Student: Which surface does this minibinder cover? Its target is a CARD domain-containing protein from teleost fish.

Target: MADKQLATVRAQFVNRVTKPVLKQLLDDLLEDRVLNDEEQETVVQENSMRADQARSLIDMVRRKGPTASEKLLSRLKERDPGLFDQLGLRSDPQPAQPV

Starting binder: SRKKMKKKLLKELEKELKNLPDNIPDIVDLLMELSEYMDEKEKRKLILKVGKKILGDEKEAKKFVKAFMKDPQKALHEMYDYLDKKKQQ

Modelled complex:
């Protein structure tokens, strides 16, 4: 579910996320153990451009599955609620959503 | 030097302005970096110029300047809210 949500919003996330928010998300995902140090280095060291870092991050988290993807969505809501809302992501729990 | 860095950042900003609209966050990031090299009056003039280019409306550009001086991230979201609304029309 969450990994499919990230796939749906990928282009807009890449086009709109700022570098300071990316840095915050990377730190948060290390804390949450979604990423390890090597993976964080891959995002930052192998990509100098903001959009490429954003692509690397969202694709890496998506590949890790729904649990990892849900943590990224939660941290994005915390760090950039404006972007979270613009992506059309719902923050409040609803009755179970259809797949 | 500080003066050389400011010139480099201004040149990069002019380059990014030619690549609108998909690079707005890169432009905002550059504005935040350039803020380190400018007094408040110079910052407001630059941000107004950039806002006019992105938004195409002087009134909205002045709103962007006000918002940016207080909170650049919030200003960016307000800019996107305007641009998204304009697309729907």
């Amino acid at each position: 579910m969450a990994d499919k949500q990230l796939a749906t919003v990928r282009a807009q996330f890449v086009n709109r996320v700022t570098k300071p928010v990316l840095k915050q998300l990377l730190d948060d995902l290390l804390e949450d153990r979604v990423l390890n140090d090597e993976e964080q280095e891959t995002v930052v060291q192998e990509n100098s451009m903001r959009a490429d870092q954003a692509r690397s991050l969202i694709d890496m988290v998506r590949r890790k599955g729904p649990t990892a993807s849900e943590k990224l969505l939660s941290r994005l809501k915390e760090r950039d609620p404006g972007l979270f809302d613009q992506l059309g992501l719902r923050s409040d729990p609803q009755p179970a959503q259809p797949v | 030097s500080r003066k050389k860095m400011k010139k480099k950042l201004l040149k990069e900003l002019e380059k990014e302005l030619k690549n609108l609209p998909d690079n707005i966050p890169d432009i905002v990031d550059l504005l935040m970096e350039l803020s380190e090299y400018m007094d408040e009056k110079e910052k407001r003039k630059l941000i107004l110029k950039v806002g006019k280019k992105i938004l195409g409306d002087e009134k909205e550009a002045k709103k962007f300047v006000k918002a940016f001086m207080k909170d650049p991230q919030k200003a960016l979201h307000e800019m996107y809210d305007y641009l998204d609304k304009k697309k729907q029309q």

Tutor: A largely helical, polar patch, including target N15, R16, T18, K19, R50 and the stretch from D80 to Q86. The binder meets it with helices 2 and 5. Every structure and binding outcome we discuss is computed, not measured.

Student: What happens with D to K at position 81 and D to L at position 84, in binder helix 5?

Tutor: That mutant is predicted to bind worse. In the parent sequence, meaning the best design so far, D81 hydrogen-bonds to target Q86 and D84 forms a salt bridge with target R16. The mutant cannot be placed reliably.

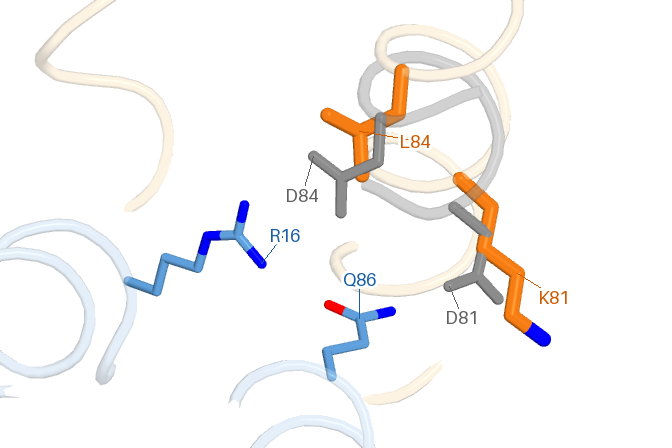
D to K at position 81 and D to L at position 84 near target R16 and Q86, with old side chains gray, new ones orange and target residues blue. The close-ups each come from a single predicted structure, whose polar contacts are dashed; a bond that most other predictions lack is treated as absent in the text.

Student: And P to R at position 25, in helix 2, with L to V at position 76, in helix 5?

Tutor: This is predicted to be very damaging, with no dependable binding geometry. P25 rests against target N15, R16, T18 and R50, so an arginine there may meet charge repulsion.

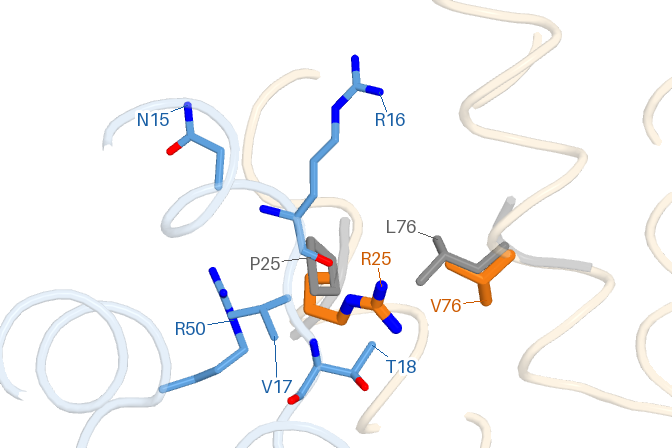
P to R at position 25 and L to V at position 76, overlaid on the earlier pose near target R16, T18 and R50.

Student: What about D to S at position 29 with L to Y at position 76?

Tutor: That is predicted to bind far better, and becomes the parent sequence. S29 keeps the hydrogen bond to target K19's backbone and adds packing there. Where L76 only grazes target R16 and T18, Y76 lies against both and hydrogen-bonds to R16's backbone. Either mutation could drive the gain.

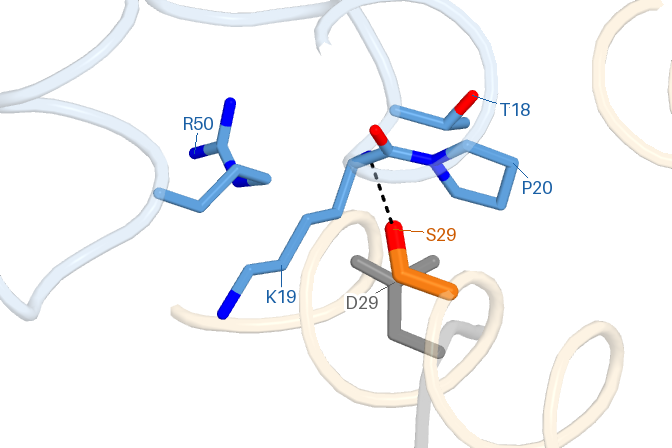
D to S at position 29 beside target T18, K19 and P20.

Student: H to I at position 77 and D to W at position 84?

Tutor: The pair is computed to be strongly unfavorable, leaving the binder's placement uncertain. H77 nestles against target D80, G82 and L83, hydrogen-bonding to D80 and L83's backbone. Isoleucine's side chain cannot make such bonds, nor can tryptophan replace the salt bridge to target R16.

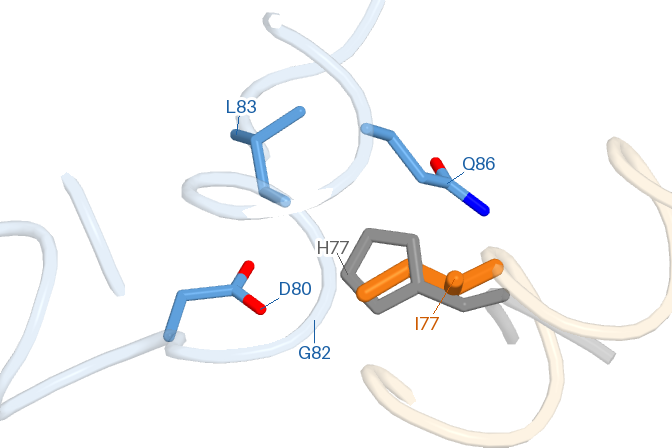
H to I at position 77 near target D80, G82 and L83.

Student: S to N at position 29 and Y to F at position 76?

Tutor: This mutant is predicted to bind much worse, and has no trustworthy arrangement. Phenylalanine lacks the hydroxyl for bonding to target R16's backbone, and asparagine may fit less well than serine against target K19.

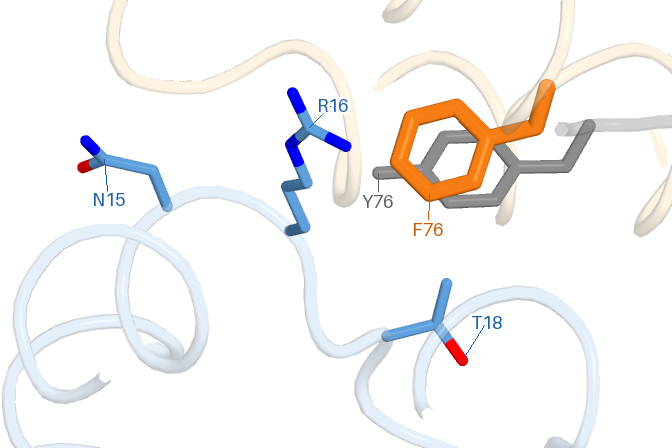
Y to F at position 76 near target N15, R16 and T18.

Student: How about D to S at position 26 with D to E at position 81?

Tutor: That is predicted to be highly damaging. D26 packs against target R50 and pairs with its charge, whereas serine offers only a hydrogen bond. Position 81 loses just a faint touch on target Q86, so the missing salt bridge seems the likelier cause.

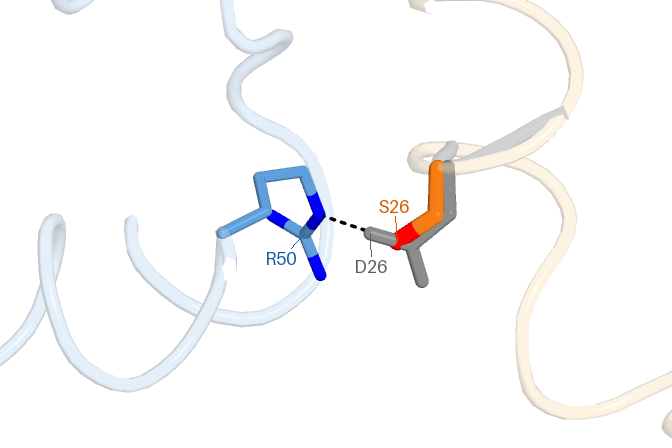
D to S at position 26 beside target R50.

Student: P to L at position 25 and D to Q at position 26?

Tutor: These are computed to be very unfavorable, and no convincing complex emerges. Both original residues lean on target R50. Glutamine removes the complementary charge, and leucine may be too bulky.

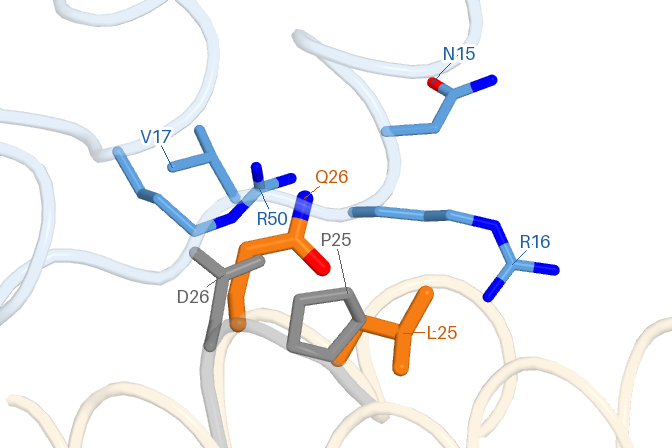
P to L at position 25 and D to Q at position 26 near target R16 and R50.

Student: P to A at position 25 and I to V at position 27?

Tutor: This is predicted to be advantageous, and both mutations enter the parent sequence. Alanine contacts target R16 as well as R50, and binder D81 regains its hydrogen bond to target Q86. Position 27 makes no lasting contact either way, though it could act indirectly.

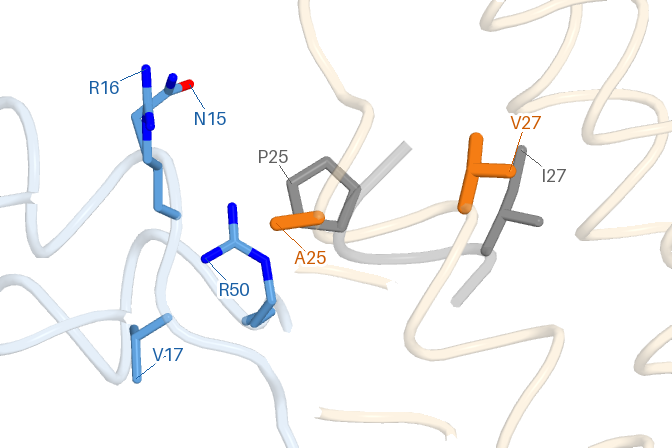
P to A at position 25 and I to V at position 27 near target R16 and R50.

Student: What of K to R at position 3, in helix 1, with D to E at position 84?

Tutor: The combination is computed to be favorable and is carried forward. Neither new residue steadily touches the target, and position 84 gives up its salt bridge to target R16. Binder H77 gains a hydrogen bond and packing with that arginine, so the benefit may be indirect.

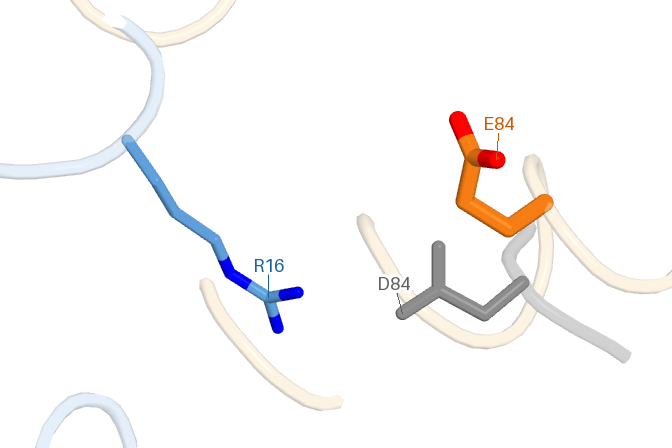
D to E at position 84 near target R16.

Student: A to Q at position 25 and Y to H at position 80?

Tutor: That mutant is predicted to bind far worse, with no reliable placement. A25 sits against target R16 and R50, where glutamine may crowd. Binder Y80 hydrogen-bonds to target N15 and lies on R16, a span histidine may be too short for.

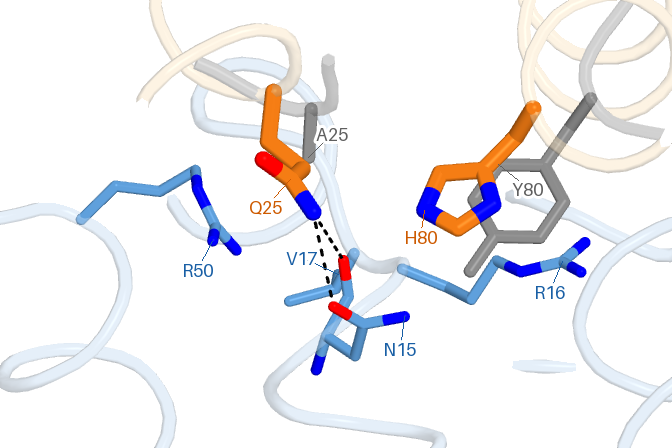
A to Q at position 25 and Y to H at position 80 near target N15, R16 and R50.

Student: A to E at position 25 and D to K at position 26?

Tutor: This is predicted to be severely damaging, and the geometry is unresolved. Lysine puts a positive charge where aspartate pairs with target R50, which probably repels, while glutamate needs more room than alanine.

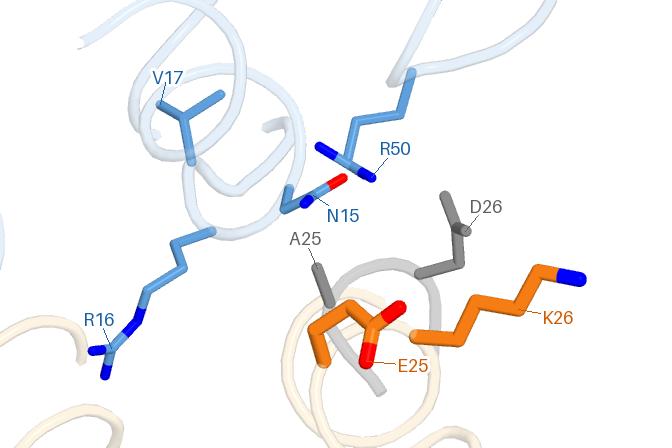
A to E at position 25 and D to K at position 26 near target R16 and R50.

Student: And E to K at position 33 with Y to Q at position 76?

Tutor: They are computed to be strongly unfavorable. Lysine loses E33's salt bridge to target K23. Glutamine still bonds to target R16's backbone, but lacks the ring's packing against R16 and T18.

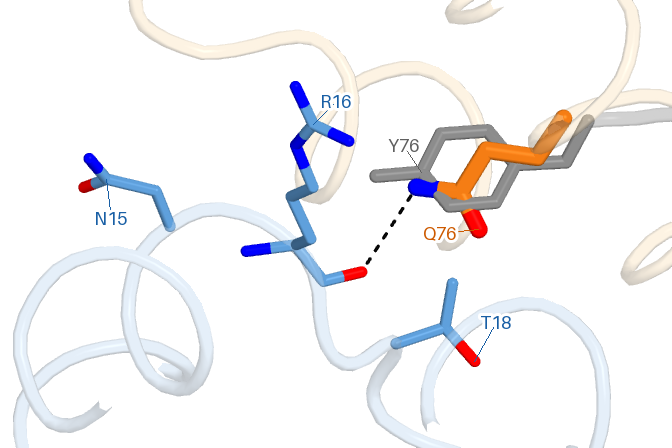
Y to Q at position 76 near target N15, R16 and T18.

Student: D to N at position 26 and Y to H at position 80?

Tutor: The mutant is predicted to bind much worse. Asparagine resembles aspartate in shape but is neutral, so the salt bridge to target R50 becomes a plain hydrogen bond. Histidine bonds to target R16 instead of N15, and binder D81 loses the salt bridge it makes with R16 in the parent sequence.

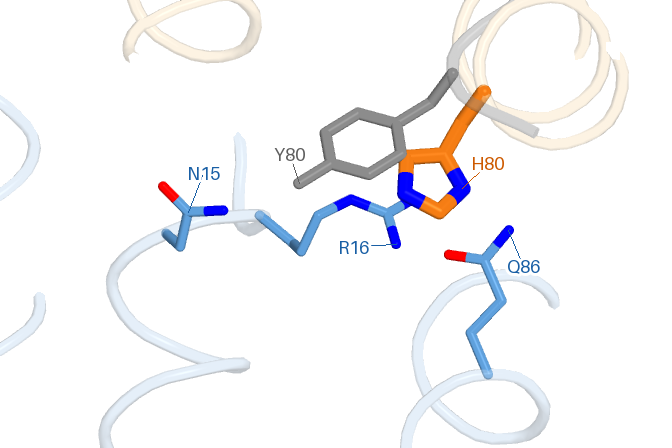
Y to H at position 80 near target N15, R16 and Q86.

Student: What if Y to H at position 80 comes with D to G at position 81?

Tutor: That is predicted to be damaging. Histidine misses target N15 and only brushes R16, and glycine has no charge to pair with it. Binder E84 takes over the salt bridge, apparently without making up the loss.

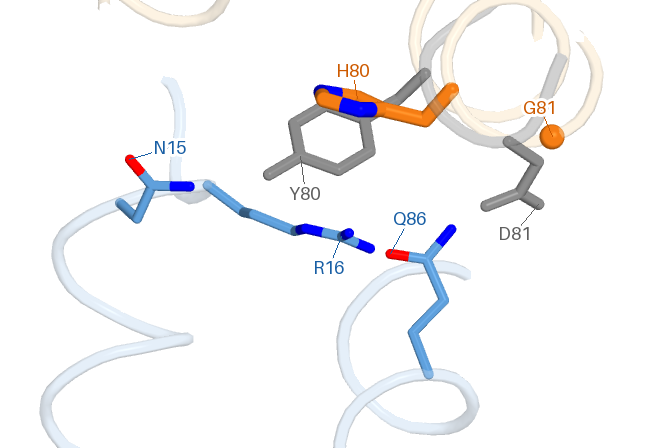
Y to H at position 80 and D to G at position 81 near target N15, R16 and Q86.

Student: A to P at position 25 and Y to H at position 76?

Tutor: This is computed to be highly unfavorable. Both positions stop packing against target R16, although histidine keeps the bond to its backbone. Binder Y80 also loses its hydrogen bond to target N15.

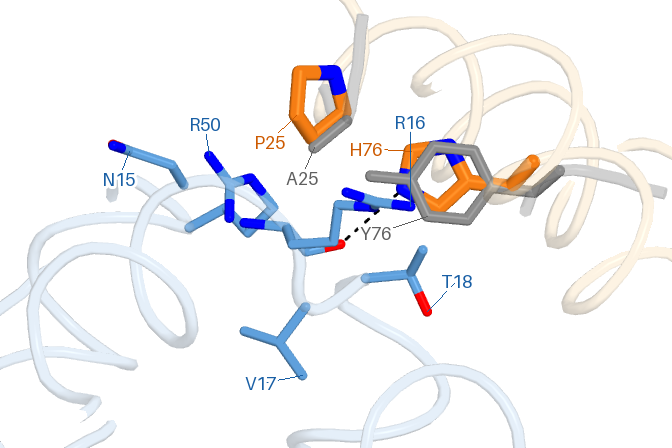
A to P at position 25 and Y to H at position 76 near target R16, T18 and R50.

Student: E to V at position 33 and Y to F at position 76?

Tutor: That is predicted to bind worse. Phenylalanine preserves the packing against target R16 and T18 but not the backbone hydrogen bond. Valine trades the salt bridge to target K23 for a glancing contact with P20.

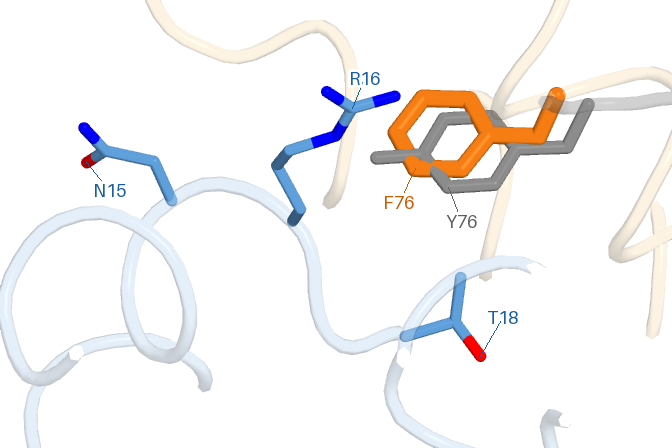
Y to F at position 76 beside target N15, R16 and T18.

Student: M to F at position 32 and Q to I at position 73?

Tutor: These are computed to be unfavorable. Phenylalanine covers target T18 and P20 as methionine does. Isoleucine still meets target V21 but loses glutamine's hydrogen bond and packing with T18, plausibly the larger cost.

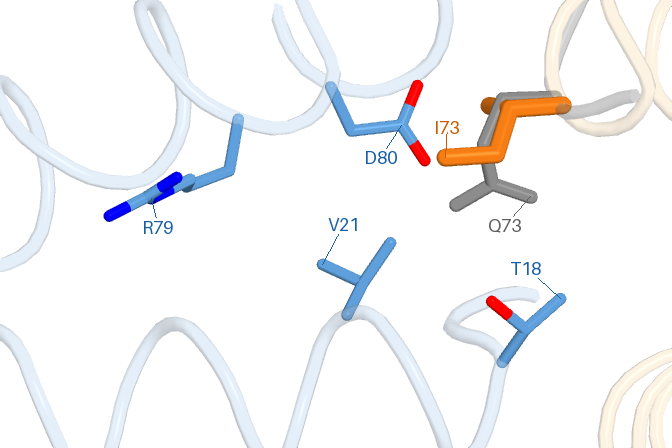
Q to I at position 73 near target T18 and V21.

Student: Y to N at position 80 and D to L at position 81?

Tutor: This is predicted to be damaging. Asparagine still touches target R16 but no longer bonds to N15. Leucine cannot form the salt bridge to R16, which passes to binder E84, and binder H77 loses packing and a hydrogen bond there.

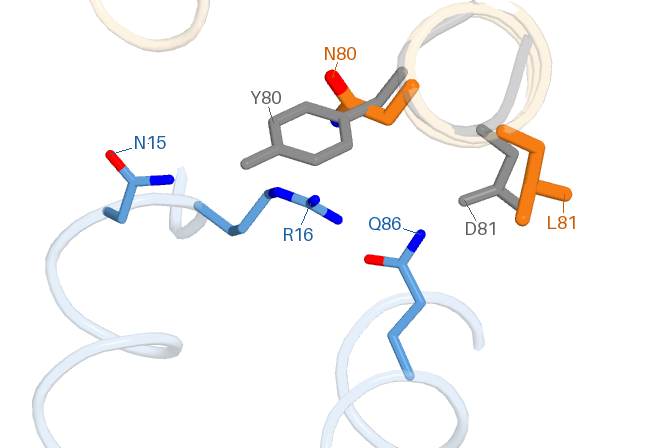
Y to N at position 80 and D to L at position 81 near target N15, R16 and Q86.

Student: Which design is best overall?

Tutor: The one carrying R3, A25, V27, S29, Y76 and E84. It is predicted to bind far better than the start, with a confidently modelled interface.

Its sequence: SRRKMKKKLLKELEKELKNLPDNIADVVSLLMELSEYMDEKEKRKLILKVGKKILGDEKEAKKFVKAFMKDPQKAYHEMYDYLEKKKQQ

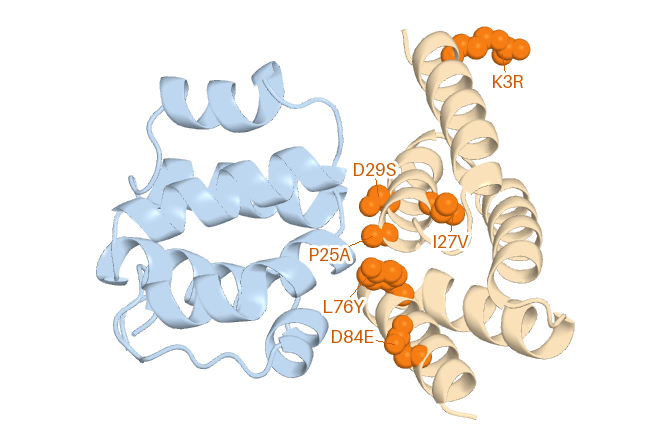
The final complex, with the target pale blue, the binder pale orange and side chains that differ from the start as orange spheres.

Student: So what does this target want from a binder?

Tutor: The mutations come in pairs, so individual roles are inferred. The predictions favor acidic residues facing the target's positive charges: D26 for target R50, E33 for target K23 and D81 for target R16. On helix 2 they also favor small side chains, alanine at 25 and serine at 29, with M32 over target T18 and P20.

On helix 5 they favor residues that both pack and hydrogen-bond: Q73 at target T18, Y76 and Y80 around target R16, and H77 reaching from there to target D80 and L83. They argue against long side chains at 25, losing the negative charge at 26, and replacing either tyrosine with something that does only half its job.